# Paired mutations in an antibody Fv modelled against a HicA family toxin

The target was a bacterial HicA family toxin from a type II toxin-antitoxin system.

Target sequence: MKSYSSREVIKALQADGWYQVNVVGSHHQFKHPTKKGRVTVKHPDKDIPRKTLDSIERQSGLRFR

Starting Fv, numbered sequentially along each chain: VH: QVQLVQSGAEVKKPGASVKVSCKASGYTFTDYSMNWVRQAPGQGLEWMGNILILIGRTNYNEKFKNRVTMTRDTSTSTVYMELSSLRSEDTAVYYCARWGQKGFAYWGQGTLVTVSS VL: DIVMTQSPDSLAVSLGERATINCKSSQSDGDSESASPFLTWYQQKPGQPPKLLIYWASNRASGVPDRFSGSGSGTDFTLTISSLQAEDVAVYYCQNRYSDLWTFGGGTKVEIK

Folding the sequences together gives this model.
């Protein structure tokens, strides 16, 4: 499994059309115009844990493999 | 300075395949998606599909999804579009164009693909 | 799938006069609370790639003269050239995105009357 930084994940979300709507502490929240729900990414984080990536995958529909 | 440089013109027969390359420079390649847009002579713009560079996810226009494959090579900062089972109506200029939030601001120079018997 | 309908197909306008191009999408690109973040306008001259004019329905791209403006929301959008110049003769395209798929309008040719 490749590891990903929060910067990389945020850029991939943005390249998929997600945009930031809120920041609470270090937690950045994203919405998509046509996809339901929110995606939350802790930033900065040099190496996102696999469990956290799994949650981001479920929320976004993207696969970070 | 962002640049997208495409491979040269191609002449193909019906039933063949073509693979067009788009080499990117001047930015972080994995931060964006790359889109392919074609334009037949005298016609409008037609979006074919894209690839999210970091993770390799593709989205294809239904019209092409059984004939198009988009891939990338992050080591060379190059995106490829392959279109198979070519027909005369596939004669067009094929463009790559970058998107990341603000429209397709950067386009390749275009690659003319001519399909004739 | 989304259908983008531009009108008119062609438009002749006197120098210095206002040109108005309409674009309708068959689906909204977001909910009622979202800006139109995918609605985009391009200018294309013969032998050139398209040039980005407007993104997010109303934001001018870098280097675009302020005579170009975009407006609209939901499904109905407009590109306006407030005072047509000779260099504005081109084909103009709208573009939108729905369900991860981009679609261009059919184009509007703008000519000098």
């Amino acid at each position: 499994m490749k590891s990903y930084s929060s910067r990389e994940v945020i850029k991939a979300l943005q390249a998929d059309g997600w945009y930031q709507v809120n920041v609470v502490g270090s937690h950045h929240q994203f919405k998509h115009p046509t996809k339901k729900g929110r995606v939350t990414v802790k930033h900065p984080d040099k190496d996102i844990p696999r469990k956290t990536l799994d949650s981001i995958e479920r929320q976004s529909g993207l696969r970070f493999r | 300075q962002v640049q997208l440089v495409q491979s040269g013109a191609e002449v193909k027969k019906p039933g063949a395949s073509v693979k067009v390359s788009c080499k990117a420079s001047g930015y972080t390649f994995t931060d964006y998606s790359m889109n392919w847009v074609r334009q037949a002579p005298g016609q409008g713009l037609e979006w074919m599909g894209n690839i999210l560079i970091l993770i390799g996810r593709t989205n294809y226009n239904e019209k092409f999804k059984n004939r198009v494959t988009m891939t990338r090579d992050t080591s060379t900062s190059t995106v490829y579009m392959e279109l198979s089972s070519l027909r005369s109506e596939d004669t067009a200029v094929y463009y790559c164009a970058r998107w990341g939030q603000k429209g397709f601001a950067y386009w390749g120079q275009g690659t003319l693909v001519t399909v004739s018997s | 799938d989304i259908v983008m309908t531009q009108s008119p197909d062609s438009l002749a306008v006197s120098l210095g006069e206002r040109a108005t191009i309409n674009c309708k999408s068959s689906q909204s690109d977001g909910d009622s609370e979202s800006a139109s973040p995918f609605l985009t306008w391009y200018q294309q001259k013969p032998g050139q790639p398209p040039k980005l004019l407007i993104y997010w329905a109303s934001n001018r791209a870098s280097g675009v003269p302020d005579r170009f403006s975009g407006s609209g929301s939901g499904t109905d959008f407009t590109l306006t050239i407030s005072s047509l110049q000779a260099e504005d003769v081109a084909v103009y395209y709208c573009q939108n995105r729905y369900s991860d798929l981009w679609t261009f309008g059919g184009g509007t040719k703008v000519e000098i009357k």

All structures and binding effects described here were predicted by computation, not measured.

## 1. VH Asp31→Ile / VL Arg97→Lys

This mutant was far less likely to bind than the starting design, by the model. VH Asp31 had formed a salt bridge with target Arg7 and packed against Lys11, while VL Arg97 had engaged target Asp16 through both charge and a backbone hydrogen bond. Isoleucine cannot pair with a charge, and lysine offers fewer hydrogen-bonding geometries than arginine. Either could have mattered, but no reliable pose emerged.

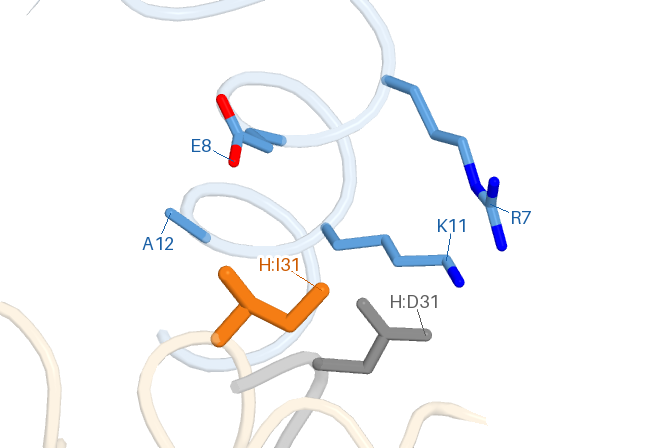
VH Asp31→Ile, with the old side chain in gray, the new one in orange, and target Arg7, Glu8, Lys11 and Ala12 in blue. Each close-up shows one of several predicted models, with close polar atoms joined by dashes; the discussion ignores those that don't recur across predictions.

## 2. VH Gly100→Thr / VL Asp29→Arg

Predicted binding was essentially unchanged, and the starting sequence remained the working design. VH Gly100 had only grazed target Gln14 and Ala15, and VL Asp29 target Pro33. Neither replacement made a steady contact, although VL Ser99 gained a backbone hydrogen bond to target Thr34. These peripheral positions seemed to tolerate even a charge reversal.

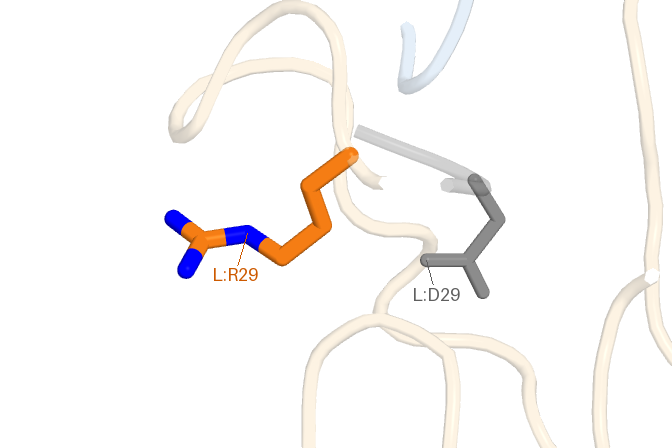
VL Asp29→Arg, with the old binder laid onto the new pose and no target residue near enough to draw.

## 3. VH Ser33→Ala / VL Ser99→Leu

The calculation favored this pair, and both mutations entered the working design. VH Ala33 touched target Ala15 as lightly as serine had. In CDR-L3, VL Leu99 turned a glancing contact with target Thr34 into packing. A longer nonpolar side chain suits threonine's methyl group and may explain the gain, though neither mutation was tested alone.

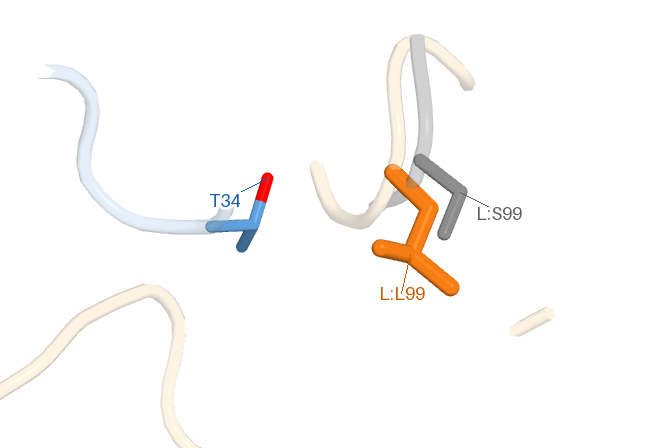
VL Ser99→Leu beside target Thr34.

## 4. VH Arg57→Ile / VL Gly30→Arg

These mutations were predicted to destabilize the complex greatly and were discarded. VH Ile57 kept the packing on target Leu62 and removed a positive charge near target Lys35. VL Arg30 reached target Lys36, and VL Asp29 settled against target Pro33. One like-charge pairing may have replaced another, but the contacts did not explain so large a loss.

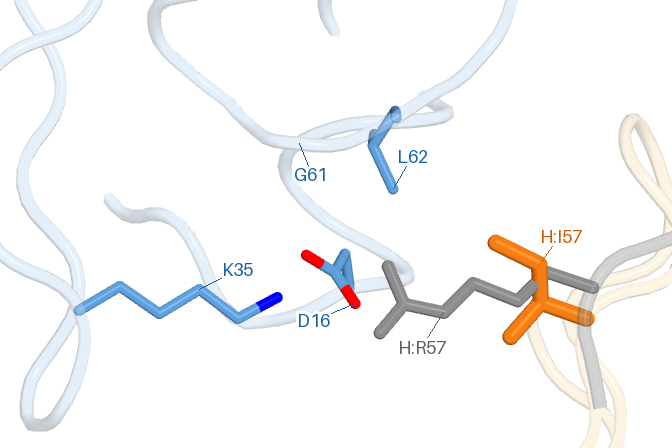
VH Arg57→Ile with target Asp16, Lys35, Gly61 and Leu62.

## 5. VH Leu52→Tyr / VL Leu99→Val

The mutant was predicted to bind much more weakly and was rejected. VH Leu52 had rested on target Ala15 and Asp16; tyrosine hydrogen-bonded to Asp16 and packed on it and Leu62, but left Ala15. The shorter VL Val99 lost target Thr34, and VL Phe38 lost target Gly17. The new hydrogen bond apparently could not offset poorer packing.

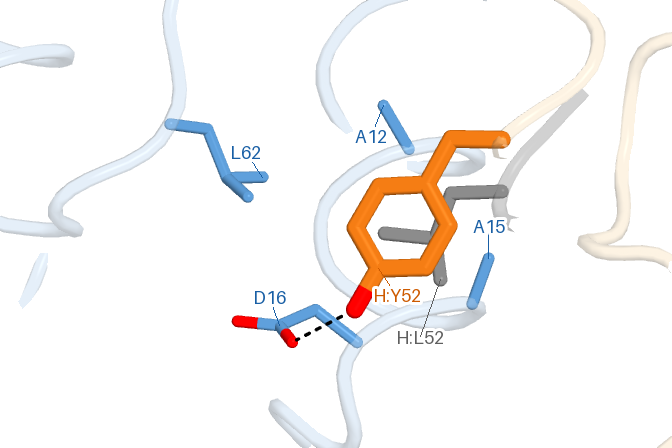
VH Leu52→Tyr with target Ala12, Ala15, Asp16 and Leu62.

## 6. VL Gly30→Arg / VL Ser34→Ala

The calculation showed no real preference, so neither mutation was kept. VL Ala34 packed on target Tyr19, which serine had only brushed, but VL Glu33 lost a salt bridge to target Lys31, perhaps cancelling the benefit. VL Arg30 held no steady contact. Its tolerance here suggested, without proving, that VH Ile57 had been the costlier change in mutant 4.

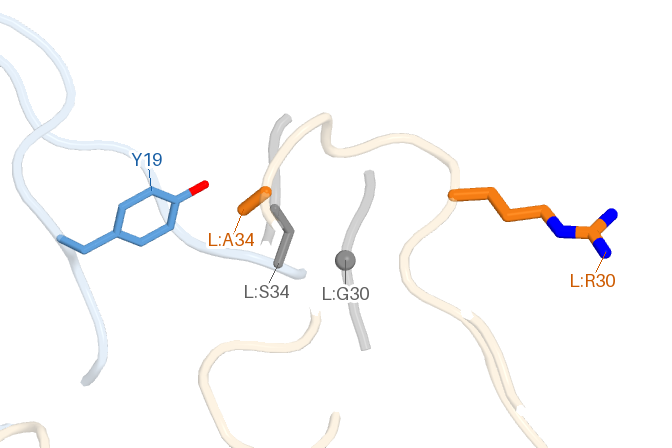
VL Gly30→Arg / VL Ser34→Ala near target Tyr19, with the old binder laid onto the new pose.

## 7. VH Arg57→Lys / VL Arg97→Ala

By the model, binding became far less likely, and the pair was dropped. No dependable pose was found. VH Arg57 had lain against target Leu62, and VL Arg97 had hydrogen-bonded to the backbone of target Asp16, which an alanine side chain cannot do. Both arginines had also been replaced in earlier large losses, so the blame could not be divided.

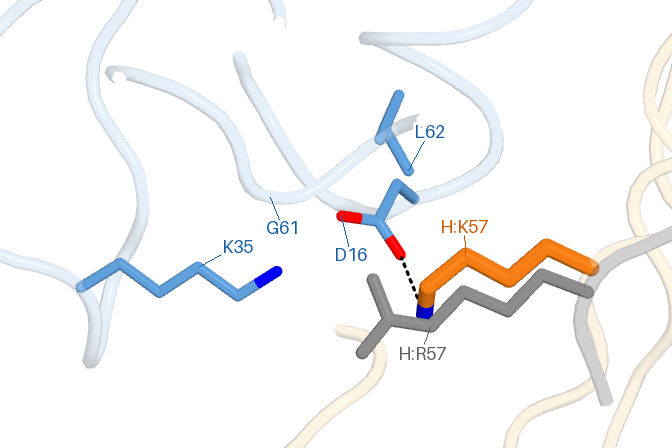
VH Arg57→Lys with target Asp16, Lys35, Gly61 and Leu62.

## 8. VH Leu54→Val / VL Leu99→Pro

This combination was disfavored by the calculation and set aside. VH Leu54 had packed on target Tyr4 and Glu8, whereas valine met Ala12 instead. VL Pro99 merely skimmed target His32 and Thr34, and proline also constrains the backbone. Shorter side chains probably covered both patches less well.

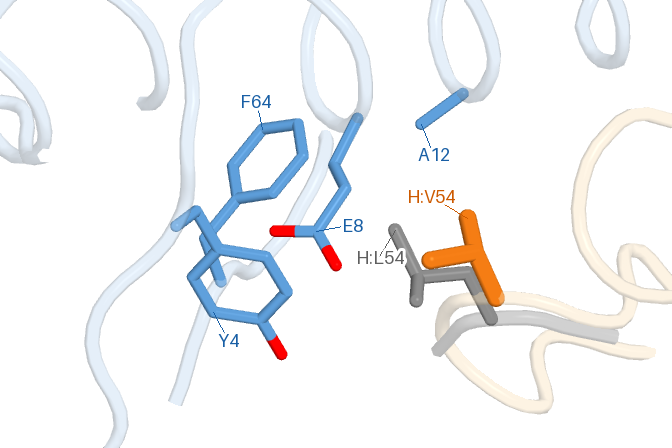
VH Leu54→Val with target Tyr4, Glu8, Ala12 and Phe64.

## 9. VH Ala33→Val / VL Asp100→Asn

The model rated this mutant much less likely to bind, and it was not retained. Its placement on the target was uncertain. VL Asp100 had formed a salt bridge with target Lys35 despite lying near target Asp16, and neutral asparagine would remove both attraction and repulsion. Losing the bridge may have dominated, or branched VH Val33 may have crowded the space beside target Ala15.

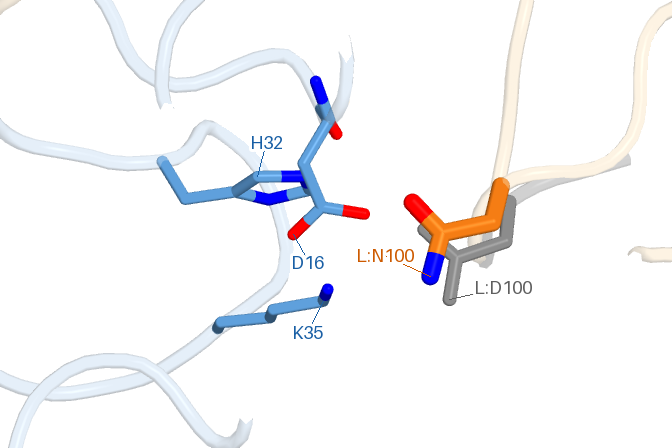
VL Asp100→Asn, laid onto the earlier pose, with target Asp16, His32 and Lys35.

## 10. VH Leu52→Ile / VL Gly30→Tyr

Tighter binding was predicted, and this mutant became the working design. VH Ile52 packed on target Ala15 and Asp16 as leucine had, and VL Tyr30, like glycine, made only faint contact with target Pro33. VL Leu99 gained a backbone hydrogen bond to target Thr34. The mutated residues' own contacts did not explain the improvement, which may have reflected a subtle loop adjustment.

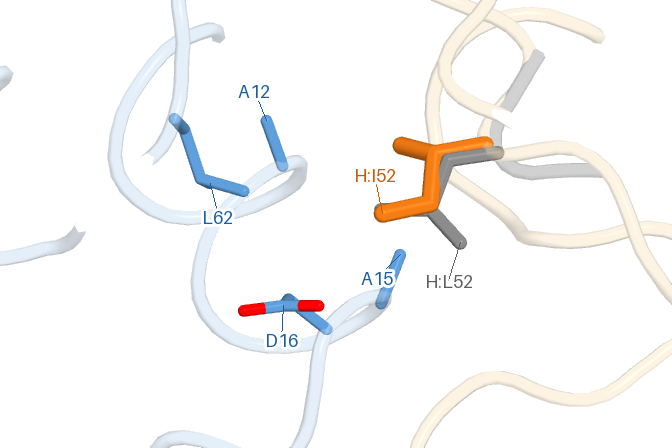
VH Leu52→Ile with target Ala12, Ala15, Asp16 and Leu62.

## 11. VH Tyr32→Ile / VL Leu99→Tyr

The calculation strongly disfavored this pair, which was abandoned. No trustworthy pose was obtained. VL Leu99 had held target Thr34 through packing and a backbone hydrogen bond, and a rigid ring may not have fitted there. VH Tyr32 had scarcely met target Ala15 but could have been supporting its own loop.

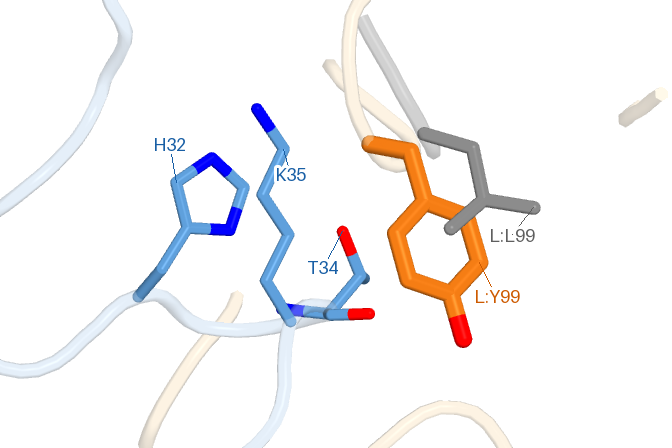
VL Leu99→Tyr, laid onto the earlier pose, with target His32, Thr34 and Lys35.

## 12. VL Pro37→Arg / VL Phe38→Thr

These mutations were predicted to stabilize the complex, and both were carried forward. VL Arg37 kept proline's contact with target Pro33 and added packing on Tyr19, whose aromatic ring suits a long, cationic side chain. VL Thr38 retained target Pro33 but gave up Gly17 and His32. VL Ser34 gained a hydrogen bond to target Tyr19, while VH Ile52 lost target Ala15. Better engagement of the tyrosine plausibly outweighed these losses.

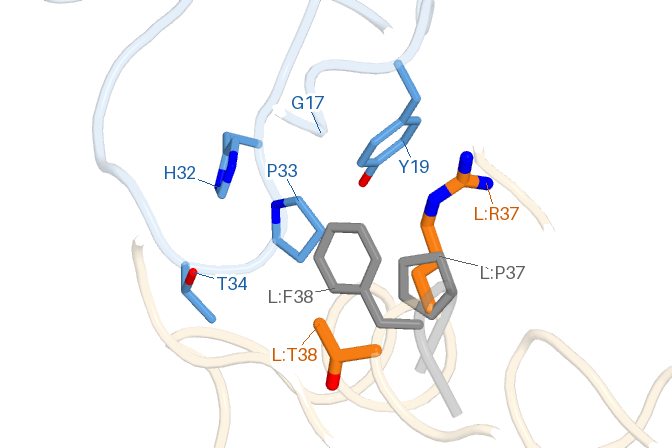
VL Pro37→Arg / VL Phe38→Thr with target Gly17, Tyr19, His32, Pro33 and Thr34.

## 13. VH Ile55→Thr / VL Arg37→Tyr

Predicted binding weakened sharply, so the working design stood. VH Ile55 had spanned target Leu62 and Phe64, but the smaller, polar threonine held only Phe64. VL Tyr37 kept target Tyr19 and lost Pro33. Reduced nonpolar contact at both sites probably cost more than a regained salt bridge between VL Glu33 and target Lys31 supplied.

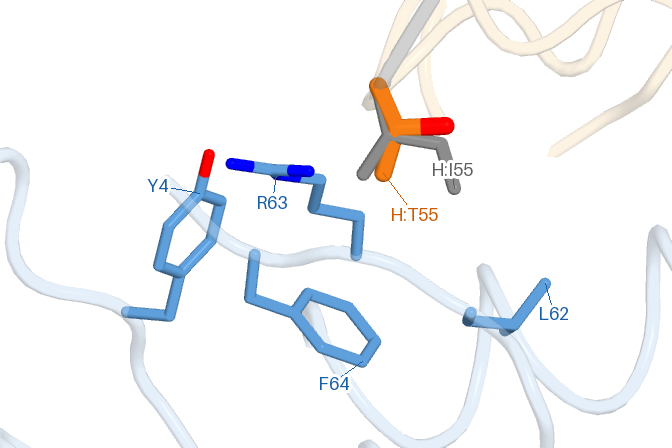
VH Ile55→Thr with target Tyr4, Leu62, Arg63 and Phe64.

## 14. VH Leu54→Ile / VL Tyr98→Ser

The mutant was about equally likely to bind, by the model, and was not adopted. VH Ile54 stayed on target Glu8 and exchanged Tyr4 for Ala12. VL Ser98 and its neighbour Leu99 no longer packed on target Thr34, while VL Arg97 gained a hydrogen bond to target His32. That bond may have compensated, so packing on Thr34 did not appear indispensable.

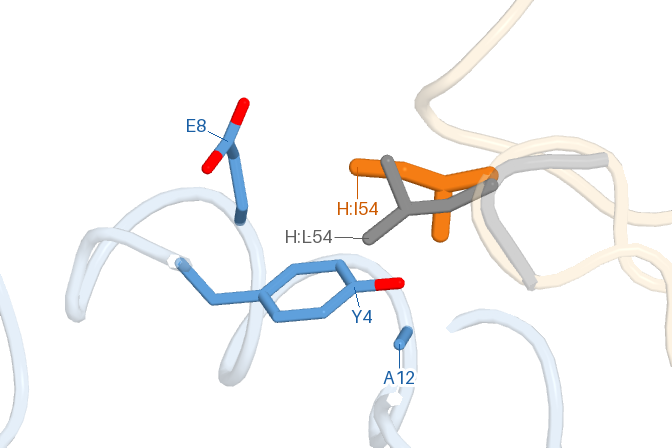
VH Leu54→Ile with target Tyr4, Glu8 and Ala12.

## 15. VH Ile52→Leu / VL Asp31→Asn

Predicted affinity hardly moved, and the working design was unchanged. VH Leu52 packed on target Asp16 just as isoleucine had. VL Asn31 traded the salt bridge with target Lys31 for a hydrogen bond to the backbone of His32, and VL Ser34 lost its bond to target Tyr19. VL Glu33 took over the pairing with the lysine, which probably cushioned the change.

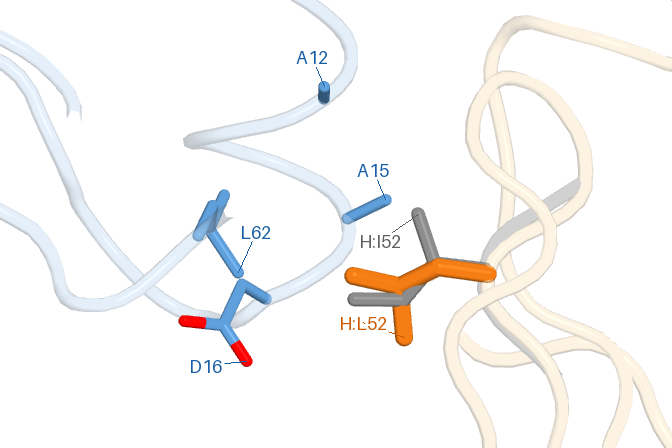
VH Ile52→Leu with target Ala12, Ala15, Asp16 and Leu62.

## 16. VL Ser34→Gln / VL Arg97→Thr

A large destabilization was predicted, and the mutant was rejected. VL Gln34 preserved the hydrogen bond to target Tyr19, packing there instead of on Pro33. VL Thr97 lost both the salt bridge and the backbone hydrogen bond to target Asp16. VL Tyr98 and Leu99 also loosened from target Thr34, and packing around target Ala15 shifted among VH residues. Loss of the arginine's hold on Asp16 seemed the likelier cause.

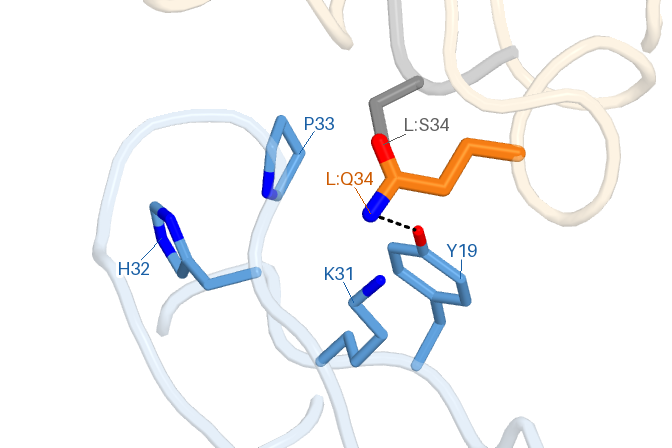
VL Ser34→Gln with target Tyr19, Lys31, His32 and Pro33.

## 17. VH Ile52→Arg / VL Arg37→Phe

This pair was heavily disfavored by the calculation and was not kept. The model could not place the Fv with confidence. Although VH Ile52 had packed on acidic target Asp16, arginine may have been too long for that space. VL Phe37, like tyrosine before it, may have failed to cover both target Tyr19 and Pro33.

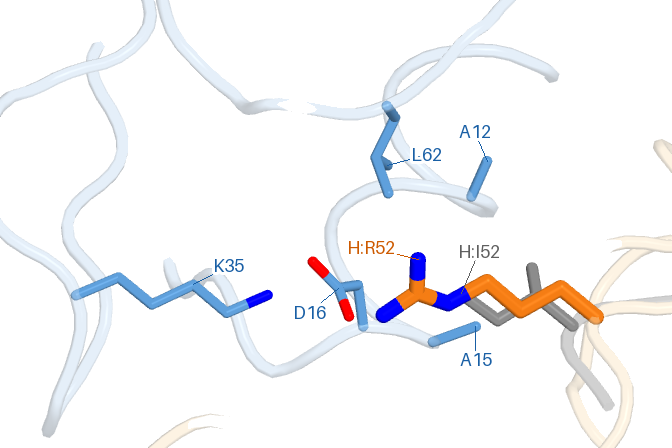
VH Ile52→Arg, laid onto the earlier pose, with target Ala12, Ala15, Asp16, Lys35 and Leu62.

## The final design and the target's preferences

Mutant 12 was the best overall and was predicted to bind much more tightly than the starting design, with a confidently modelled interface. It carried VH Ser33→Ala / VH Leu52→Ile / VL Gly30→Tyr / VL Pro37→Arg / VL Phe38→Thr / VL Ser99→Leu.

Final sequence: VH: QVQLVQSGAEVKKPGASVKVSCKASGYTFTDYAMNWVRQAPGQGLEWMGNIIILIGRTNYNEKFKNRVTMTRDTSTSTVYMELSSLRSEDTAVYYCARWGQKGFAYWGQGTLVTVSS VL: DIVMTQSPDSLAVSLGERATINCKSSQSDYDSESASRTLTWYQQKPGQPPKLLIYWASNRASGVPDRFSGSGSGTDFTLTISSLQAEDVAVYYCQNRYLDLWTFGGGTKVEIK

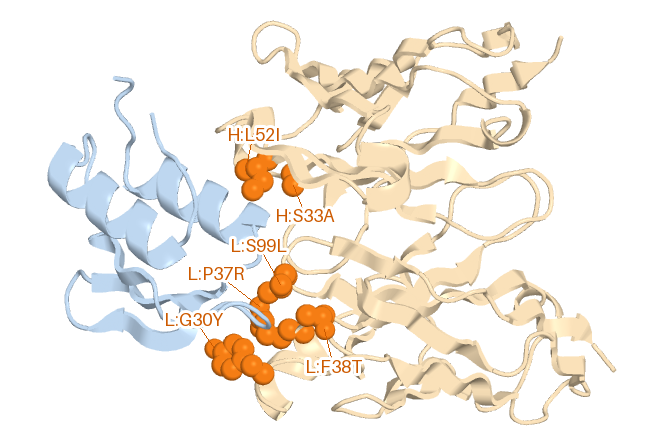
The final complex, with the target in pale blue, the binder in pale orange and the side chains that differ from the start as orange spheres.

Because mutations came in pairs, preferences at single positions remained inferences. The predictions favored keeping charged partners for the target: VL Arg97 for Asp16, VH Asp31 for Arg7 and VL Asp100 for Lys35. Every replacement tried at these positions accompanied a large predicted loss, as did both replacements of VH Arg57, which finally lay on target Leu62 and hydrogen-bonded to the Gly61 backbone. Target Lys31 seemed to accept either VL Asp31 or Glu33.

In CDR-H2, the calculation favored medium aliphatic side chains: leucine or isoleucine at VH 52 against target Asp16 and at VH 54 against Glu8, and isoleucine at VH 55 across Leu62 and Phe64. VH Trp99 on target Ala15 and Gly17, and VH Gln101 bonded to the Gln14 and Trp18 backbone, were never varied.

Around target Tyr19, Pro33 and Thr34, the predictions favored long, flexible VL Arg37 paired with small Thr38, alongside hydrogen-bonding Ser34, Tyr30 and aliphatic Leu99. They argued against tyrosine or arginine at VH 52, valine at VH 54, threonine at VH 55, aromatic rings at VL 37, and valine, proline or tyrosine at VL 99.